# Fitting a minibinder to PemK

How does a small protein hold on to a surface where charged and greasy groups sit side by side? This site on PemK, a bacterial growth inhibitor, mixes lysines and arginines with hydrophobic side chains and exposed loop backbone. Any polar group that a binder covers needs a partner to replace the water it loses.

The target sequence: MKKDIKRNSIVFVKNPFPGSAGSHIMQGDHYAVVCQNNMGNRYSDSVIICYITSKVKRLDIRTNVPIQWYAGLDYKPAMIKCGQIMTIDRDDIIEVVDTLRPEDEIRFNLGLKVSLDLKDNIFS

The starting minibinder, 68 residues long: DEDEELYLKGDNDDGEPTPSQRKVTALVFLYLAAGDLQAEVIALAERQLSPAEFKMFKRITAFWGKAQ

Structure prediction before any mutation:
Amino acid sequence: MKKDIKRNSIVFVKNPFPGSAGSHIMQGDHYAVVCQNNMGNRYSDSVIICYITSKVKRLDIRTNVPIQWYAGLDYKPAMIKCGQIMTIDRDDIIEVVDTLRPEDEIRFNLGLKVSLDLKDNIFS
Amino acid sequence: DEDEELYLKGDNDDGEPTPSQRKVTALVFLYLAAGDLQAEVIALAERQLSPAEFKMFKRITAFWGKAQ
């Protein structure tokens, strides 16, 4: 059955780089947030995500977005690493476990704007 | 520049949080969930944290508290 993957879905993802020792990229199966638009989520074989870590520190870094109280994350505090954006195969998404609440989407969008240097010109 | 230093430092740090980082993080999450009680959480954080930790707490909550 095709998973219902949308922007702001919290997903559990199969390790995209199995067997990579010494990598600075996160290893193993991980949670992530979908940042791809919903036309892409509906029609593409690939999905764009940001990794989530339970190792919460350095929330002073503006790309480390604090989130908490998600049933899909076992209610544990976490942070979205907007500096770790990846395109993955849709088939590597094991499960959709939750979705970002509106207040966390606002912070997520801010973290992405900082990470990708997206500036509001005359539309800010 | 202070903002540049904060952004560039620690982005690739994959180690476990220190006890100090855990204390600051716990109080930040309490603050973000506190609603009308945010002032009380600031007072608690000032009592519980060292001056350096409290400076970091204020920096974090000033940024993420406004992003709502």

Nothing here is measured: structures and outcomes alike come from computational prediction.

At the start, a binder loop runs along PemK's K55 and K57. The binder's second helix meets target residues V56, P66 and Q68, and its fourth lies against L59, R62 and R107. Each mutant is built from the best design so far and compared with it.

## K9D, F29L and F63Y

Against the starting design, predicted binding favors K9D, F29L and F63Y. Reversing the charge at loop position 9 creates a salt bridge with PemK's R58. The smaller L29 keeps target Q68 and P77 but gives up V56, P66 and I67, while Y63 keeps target R62 and leaves L110. No substitution can take sole credit, and all three carry forward.

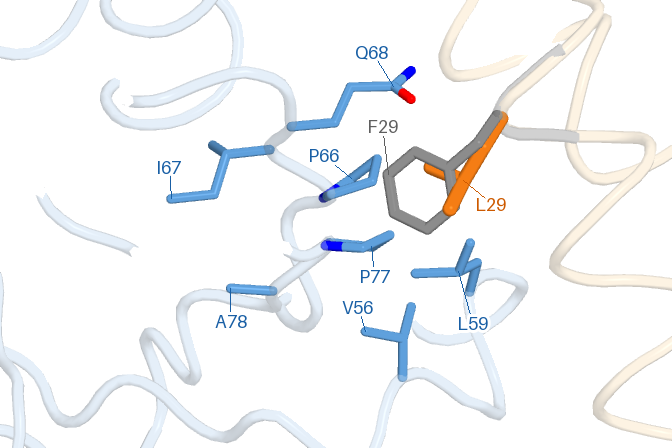
F29L near PemK's P66, Q68 and P77, with the old side chain gray, the new one orange and target residues blue. Here and below, any dashes link polar atoms that lie close in one sampled model; only those that persist from model to model count as bonds in the text.

## L32Q, W64V and A67Q

Modelled binding after L32Q, W64V and A67Q is sharply reduced. In the fourth helix, W64 lies against PemK's R62, V65, P66 and R107 and hydrogen-bonds to the backbone of L59. Valine only grazes R107. Losing the large ring is a likely cause, though Q32 also loosens the contact with target P66, and Q67 trades a backbone hydrogen bond for packing.

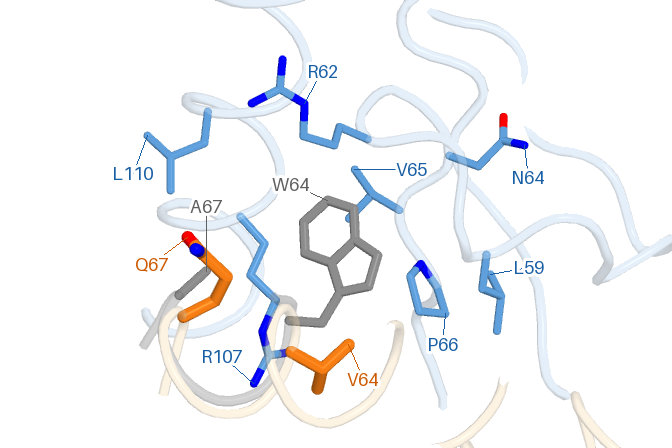
W64V and A67Q among PemK's L59, R62, P66 and R107.

## Y7L and Y63Q

With Y7L and Y63Q, the binder is predicted to grip far less well. Position 7 has no stable target contact either way. Q63 leaves PemK's R62 and hydrogen-bonds to the L59 backbone, the binder shifts, and its W64 loses both hydrogen bonds. The ring at 63 may help keep its neighbor seated.

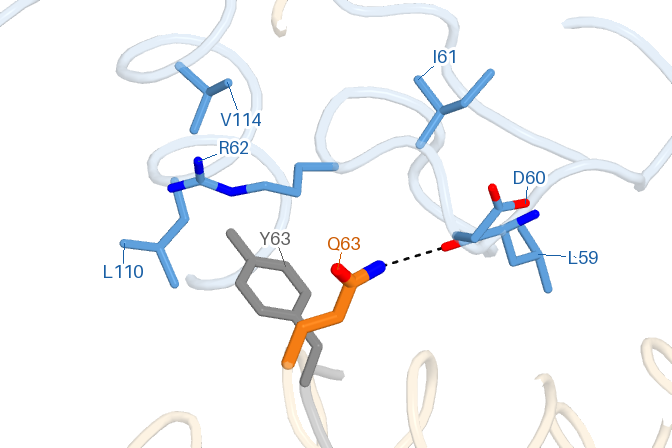
Y63Q beside PemK's L59 and R62.

## D14E and E16Y

If D14E and E16Y are introduced, binding is expected to weaken. Both loop positions still touch PemK's K55, but two salt bridges disappear: binder 14 to target K81, and binder 16 to target K55. E14 retains the negative charge, so geometry seems to matter too.

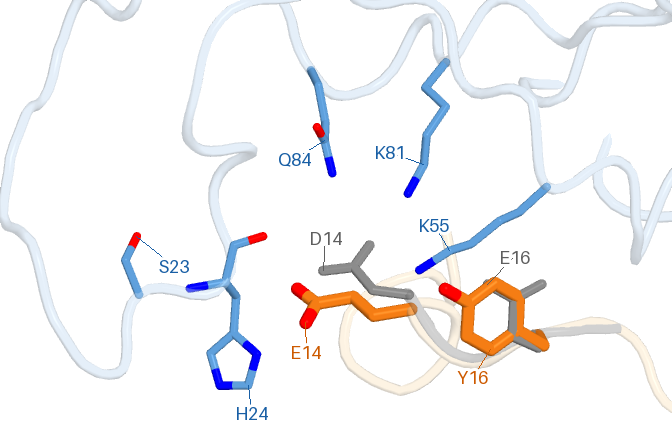
D14E and E16Y near PemK's K55 and K81.

## D3F and L29T

The affinity of the D3F, L29T mutant is estimated to be lower than that of the best design so far. Neither residue at position 3 engages PemK steadily. In the second helix, T29 still touches target Q68 but loses the backbone hydrogen bond to it and the contact with P77, perhaps because threonine is shorter and less suited to a helix.

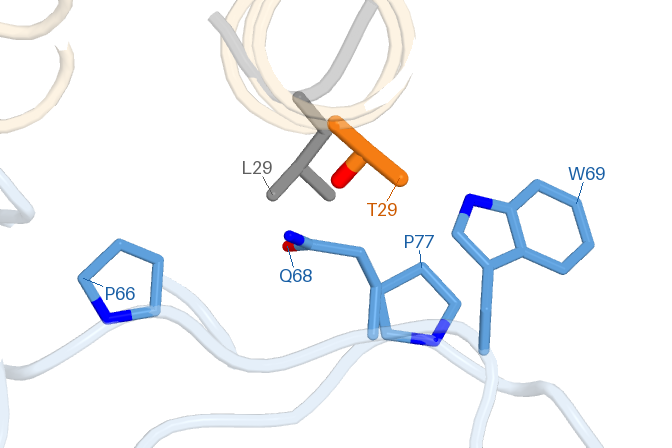
L29T beside PemK's Q68 and P77.

## D14I and Y63F

Set D14I and Y63F against the best design so far, and the mutant loses on predicted binding. F63 keeps PemK's R62 and regains L110, but the uncharged I14 cannot pair with target K81. That lost salt bridge is a plausible cause, though its effect is not isolated.

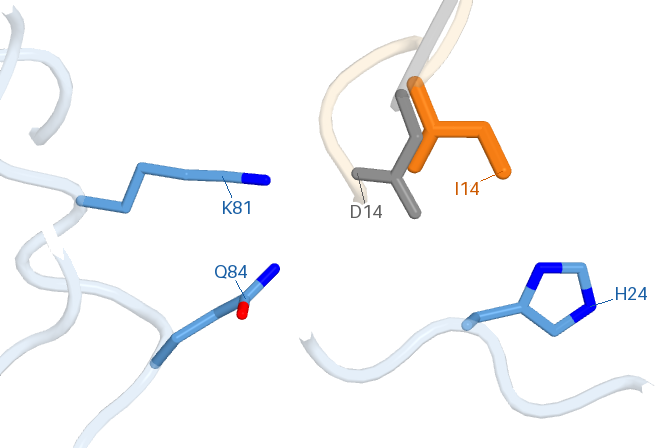
D14I near PemK's H24, K81 and Q84.

## D3E, L32I and A67M

After D3E, L32I and A67M, computed binding drops steeply. E3 only brushes PemK's R62. I32, branching closer to the backbone than leucine, no longer sits firmly on target P66. Near the binder's end, M67 lies against target R107 and L110 but lacks alanine's backbone hydrogen bond to R107. Extra hydrophobic bulk is apparently no substitute for fit.

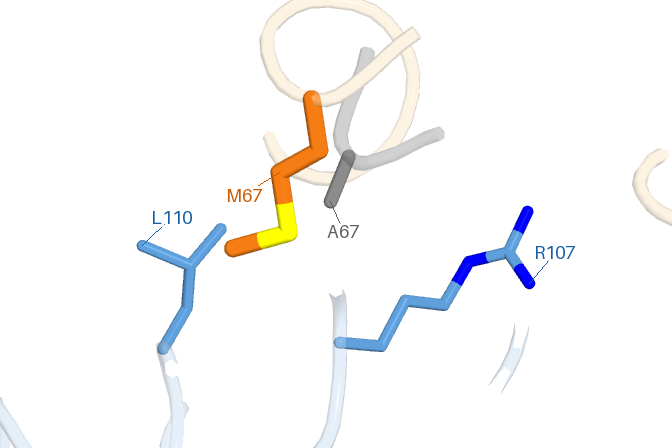
A67M beside PemK's R107 and L110.

## Q21M, V28I and L29H

With Q21M, V28I and L29H, the modelled grip is much worse. The original residues, all in the second helix, rest on PemK's K57, L59, and Q68 and P77, respectively. The mutant cannot be placed reliably on the target, so contacts cannot tell us which substitution does the harm.

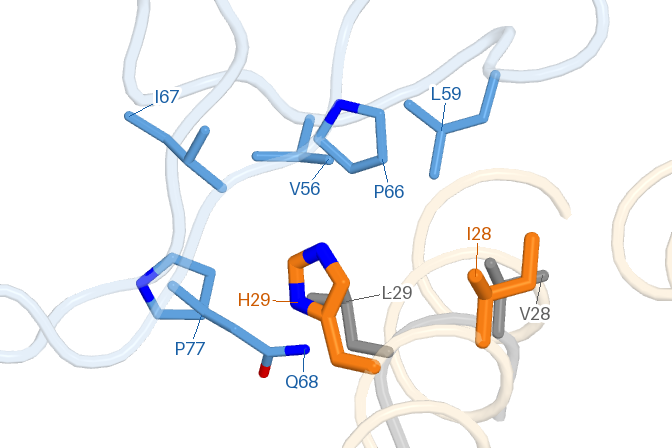
L29H and V28I, overlaid on the earlier design's pose, near PemK's L59, Q68 and P77.

## D11S, L29K and Y63R

Introduce D11S, L29K and Y63R, and the predicted verdict is severe impairment. The binder's D11 only skims PemK, whereas L29 and Y63 sit against target P77 and R62. No dependable binding arrangement emerges. Removing an acid and adding two positive charges may be costly beside such a basic surface.

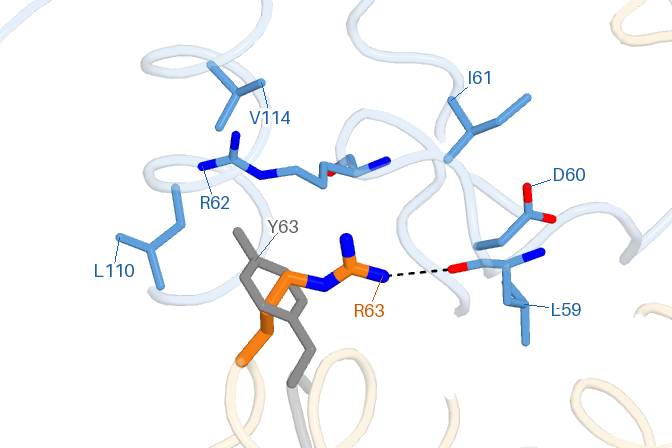
Y63R near PemK's D60, R62 and L110.

## G15W and P17F

Estimated affinity with G15W and P17F falls below that of the best design so far. W15 loses glycine's backbone hydrogen bond to PemK's K57, and F17 keeps K57 but leaves K55. The binder shifts, gaining some packing elsewhere while its D13, D14 and E16 lose interactions. Glycine and proline probably help shape this loop.

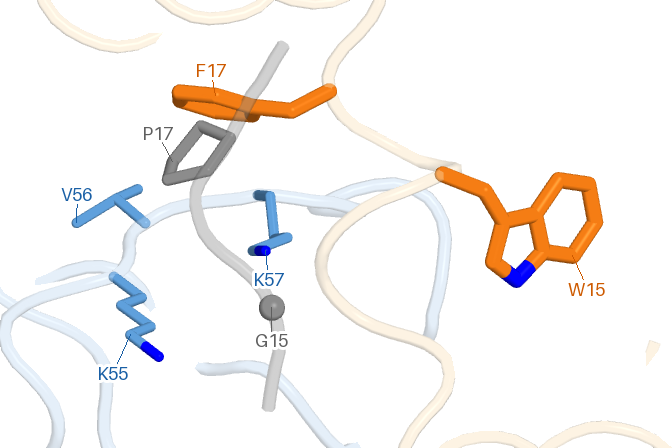
G15W and P17F along PemK's K55, V56 and K57.

## L32K and I60R

L32K and I60R versus the best design so far: the mutant is at a large predicted disadvantage. The binder's L32 covers PemK's P66, and its I60 covers PemK's L59 and D60. The mutant's placement is uncertain, but burying charges in these largely nonpolar contacts would probably be expensive.

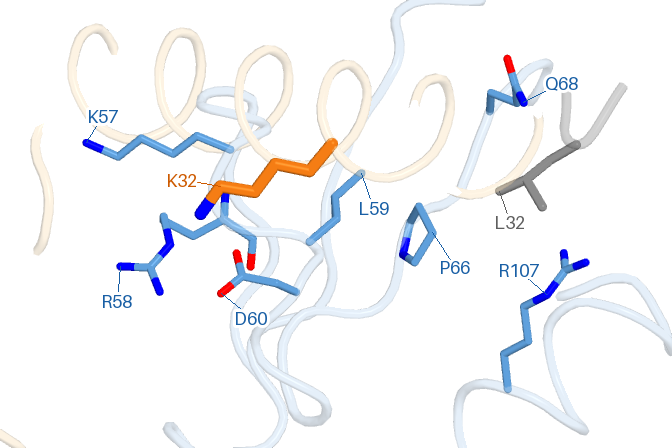
L32K, overlaid on the earlier design's pose, near PemK's P66, Q68 and R107.

## D9L and G15D

Predicted binding after D9L and G15D is about unchanged. L9 drops the salt bridge with PemK's R58, while D15 preserves the backbone hydrogen bond to target K57. The bridge looks dispensable, unless the new acid compensates. Neither substitution is kept.

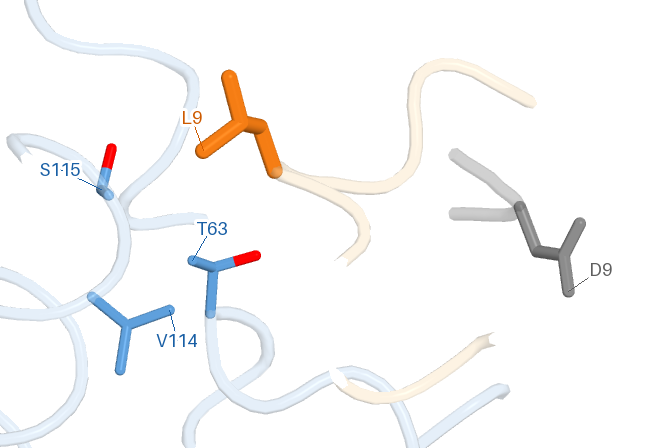
D9L, with the old binder overlaid on the new pose, near PemK's T63, V114 and S115.

## Y7V, D13N and L29Q

With Y7V, D13N and L29Q, the binder is expected to hold on far more weakly. N13 exchanges a salt bridge with PemK's K57 for a backbone hydrogen bond. Yet Q29 keeps leucine's contacts, and position 7 still has no lasting ones, so the contacts do not explain the size of the drop.

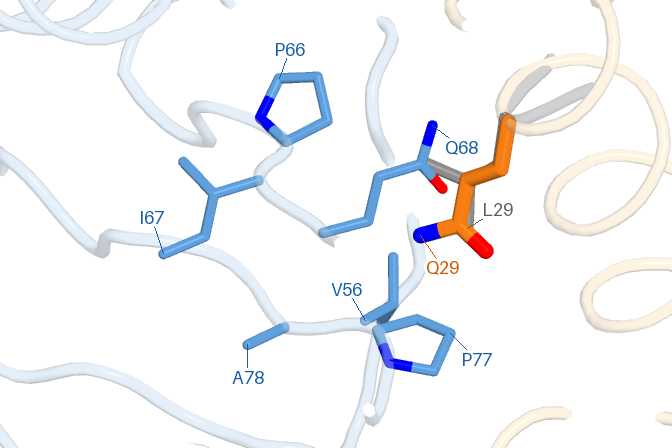
L29Q beside PemK's Q68 and P77.

## D13Q, G15Q and Y63D

If D13Q, G15Q and Y63D go in, the forecast is much poorer binding. They alter two loop residues that hold PemK's K57 and remove the ring lying on target R62. An aspartate near that arginine might seem attractive, but there is no trustworthy structure in which to check for pairing.

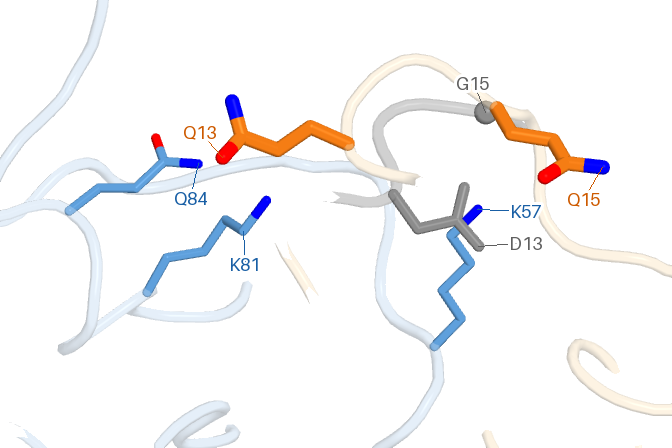
D13Q and G15Q, overlaid on the earlier design's pose, near PemK's K57, K81 and Q84.

## L6R, L29R and Y63S

The L6R, L29R, Y63S mutant has a far lower estimated affinity than the best design so far. The binder's L6 hardly reaches PemK's D60, but L29 and Y63 both provide packing. With no reliable placement to inspect, lost packing and charge repulsion remain reasonable guesses.

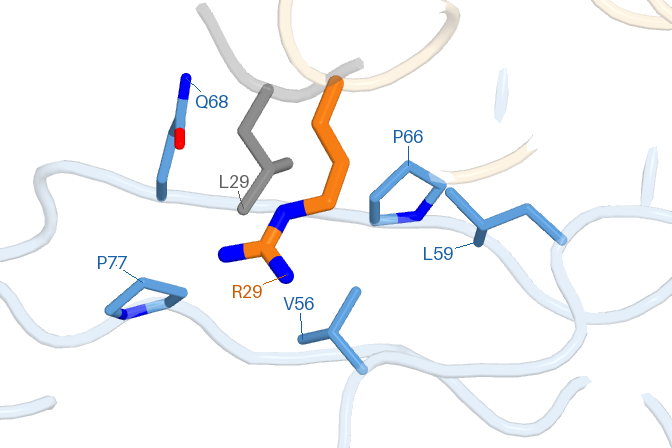
L29R near PemK's P66, Q68 and P77.

## L6D, L29F and E53L

Compared with the best design so far, L6D, L29F and E53L have the advantage in predicted binding. F29 recovers PemK's V56, P66 and I67, while D6 and L53 make no persistent target contact. Elsewhere, the binder's Y7 engages target R58 and D60 and its N12 hydrogen-bonds to K57, though its D13, P17 and T25 each lose an interaction. The three substitutions carry forward together, their separate effects unknown.

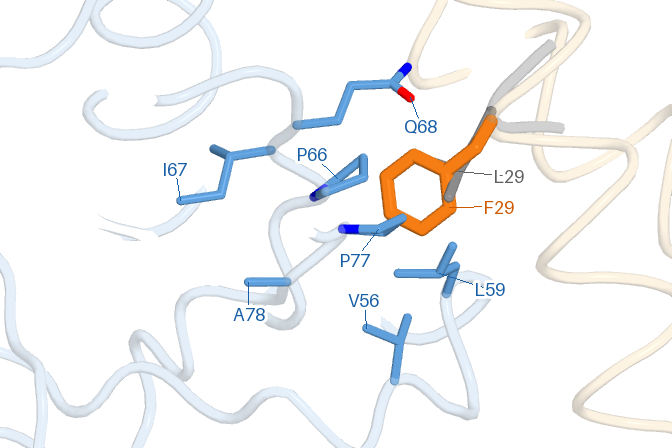
L29F among PemK's V56, P66, I67, Q68 and P77.

## F29L and M56I

Modelled binding after F29L and M56I is improved. L29 again covers less of PemK than phenylalanine does, and I56, in the fourth helix, eases away from target D60. The binder's T25 regains a hydrogen bond to the backbone of target V56, and its P17 moves from K55 to K57. Better seating may outweigh the lost packing, but the pair does not show that leucine alone beats phenylalanine. Both substitutions are kept.

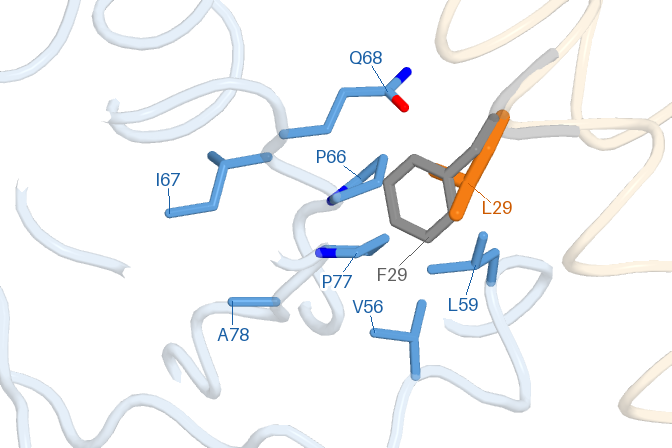
F29L near PemK's V56, Q68 and P77.

## What PemK wants from a binder

The best design overall carries L6D, K9D, F29L, E53L, M56I and F63Y. It is predicted to bind far better than the start, and its interface is modelled with confidence.

Its sequence: DEDEEDYLDGDNDDGEPTPSQRKVTALVLLYLAAGDLQAEVIALAERQLSPALFKIFKRITAYWGKAQ

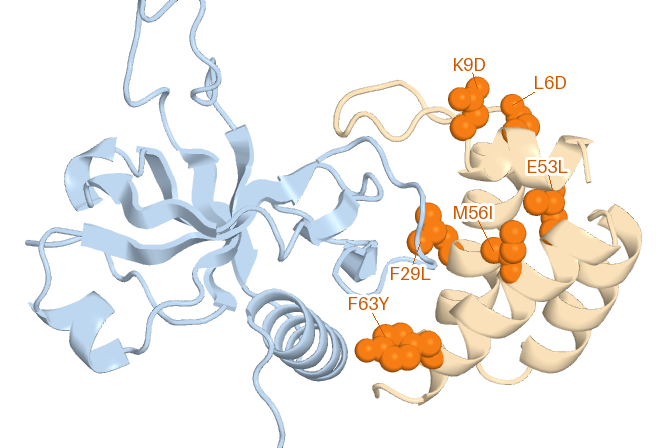
The whole final complex, with PemK pale blue, the binder pale orange and side chains that differ from the start as orange spheres.

The predictions favor a hydrophobic center built around the binder's W64, which both packs and hydrogen-bonds. Beside it, they favor an aromatic ring at 63 against PemK's R62, isoleucine at 60 over PemK's L59, and leucine at 32 on PemK's P66. Leucine and phenylalanine at binder position 29 both appear in improved designs, while every mutant with a polar or charged residue there fares worse.

Around that center, they favor an acidic binder loop facing PemK's K55, R58 and K81, shaped to make backbone hydrogen bonds with K57. The binder's T25 and Y7 add hydrogen bonds to target V56 and D60.

Every mutant combines substitutions, so these preferences are inferences. Taken together, the predictions argue against adding positive charge at the interface, stripping the loop's acids, crowding the loop with large rings, enlarging A67, or replacing the aromatic side chains at 63 and 64 with nonaromatic ones.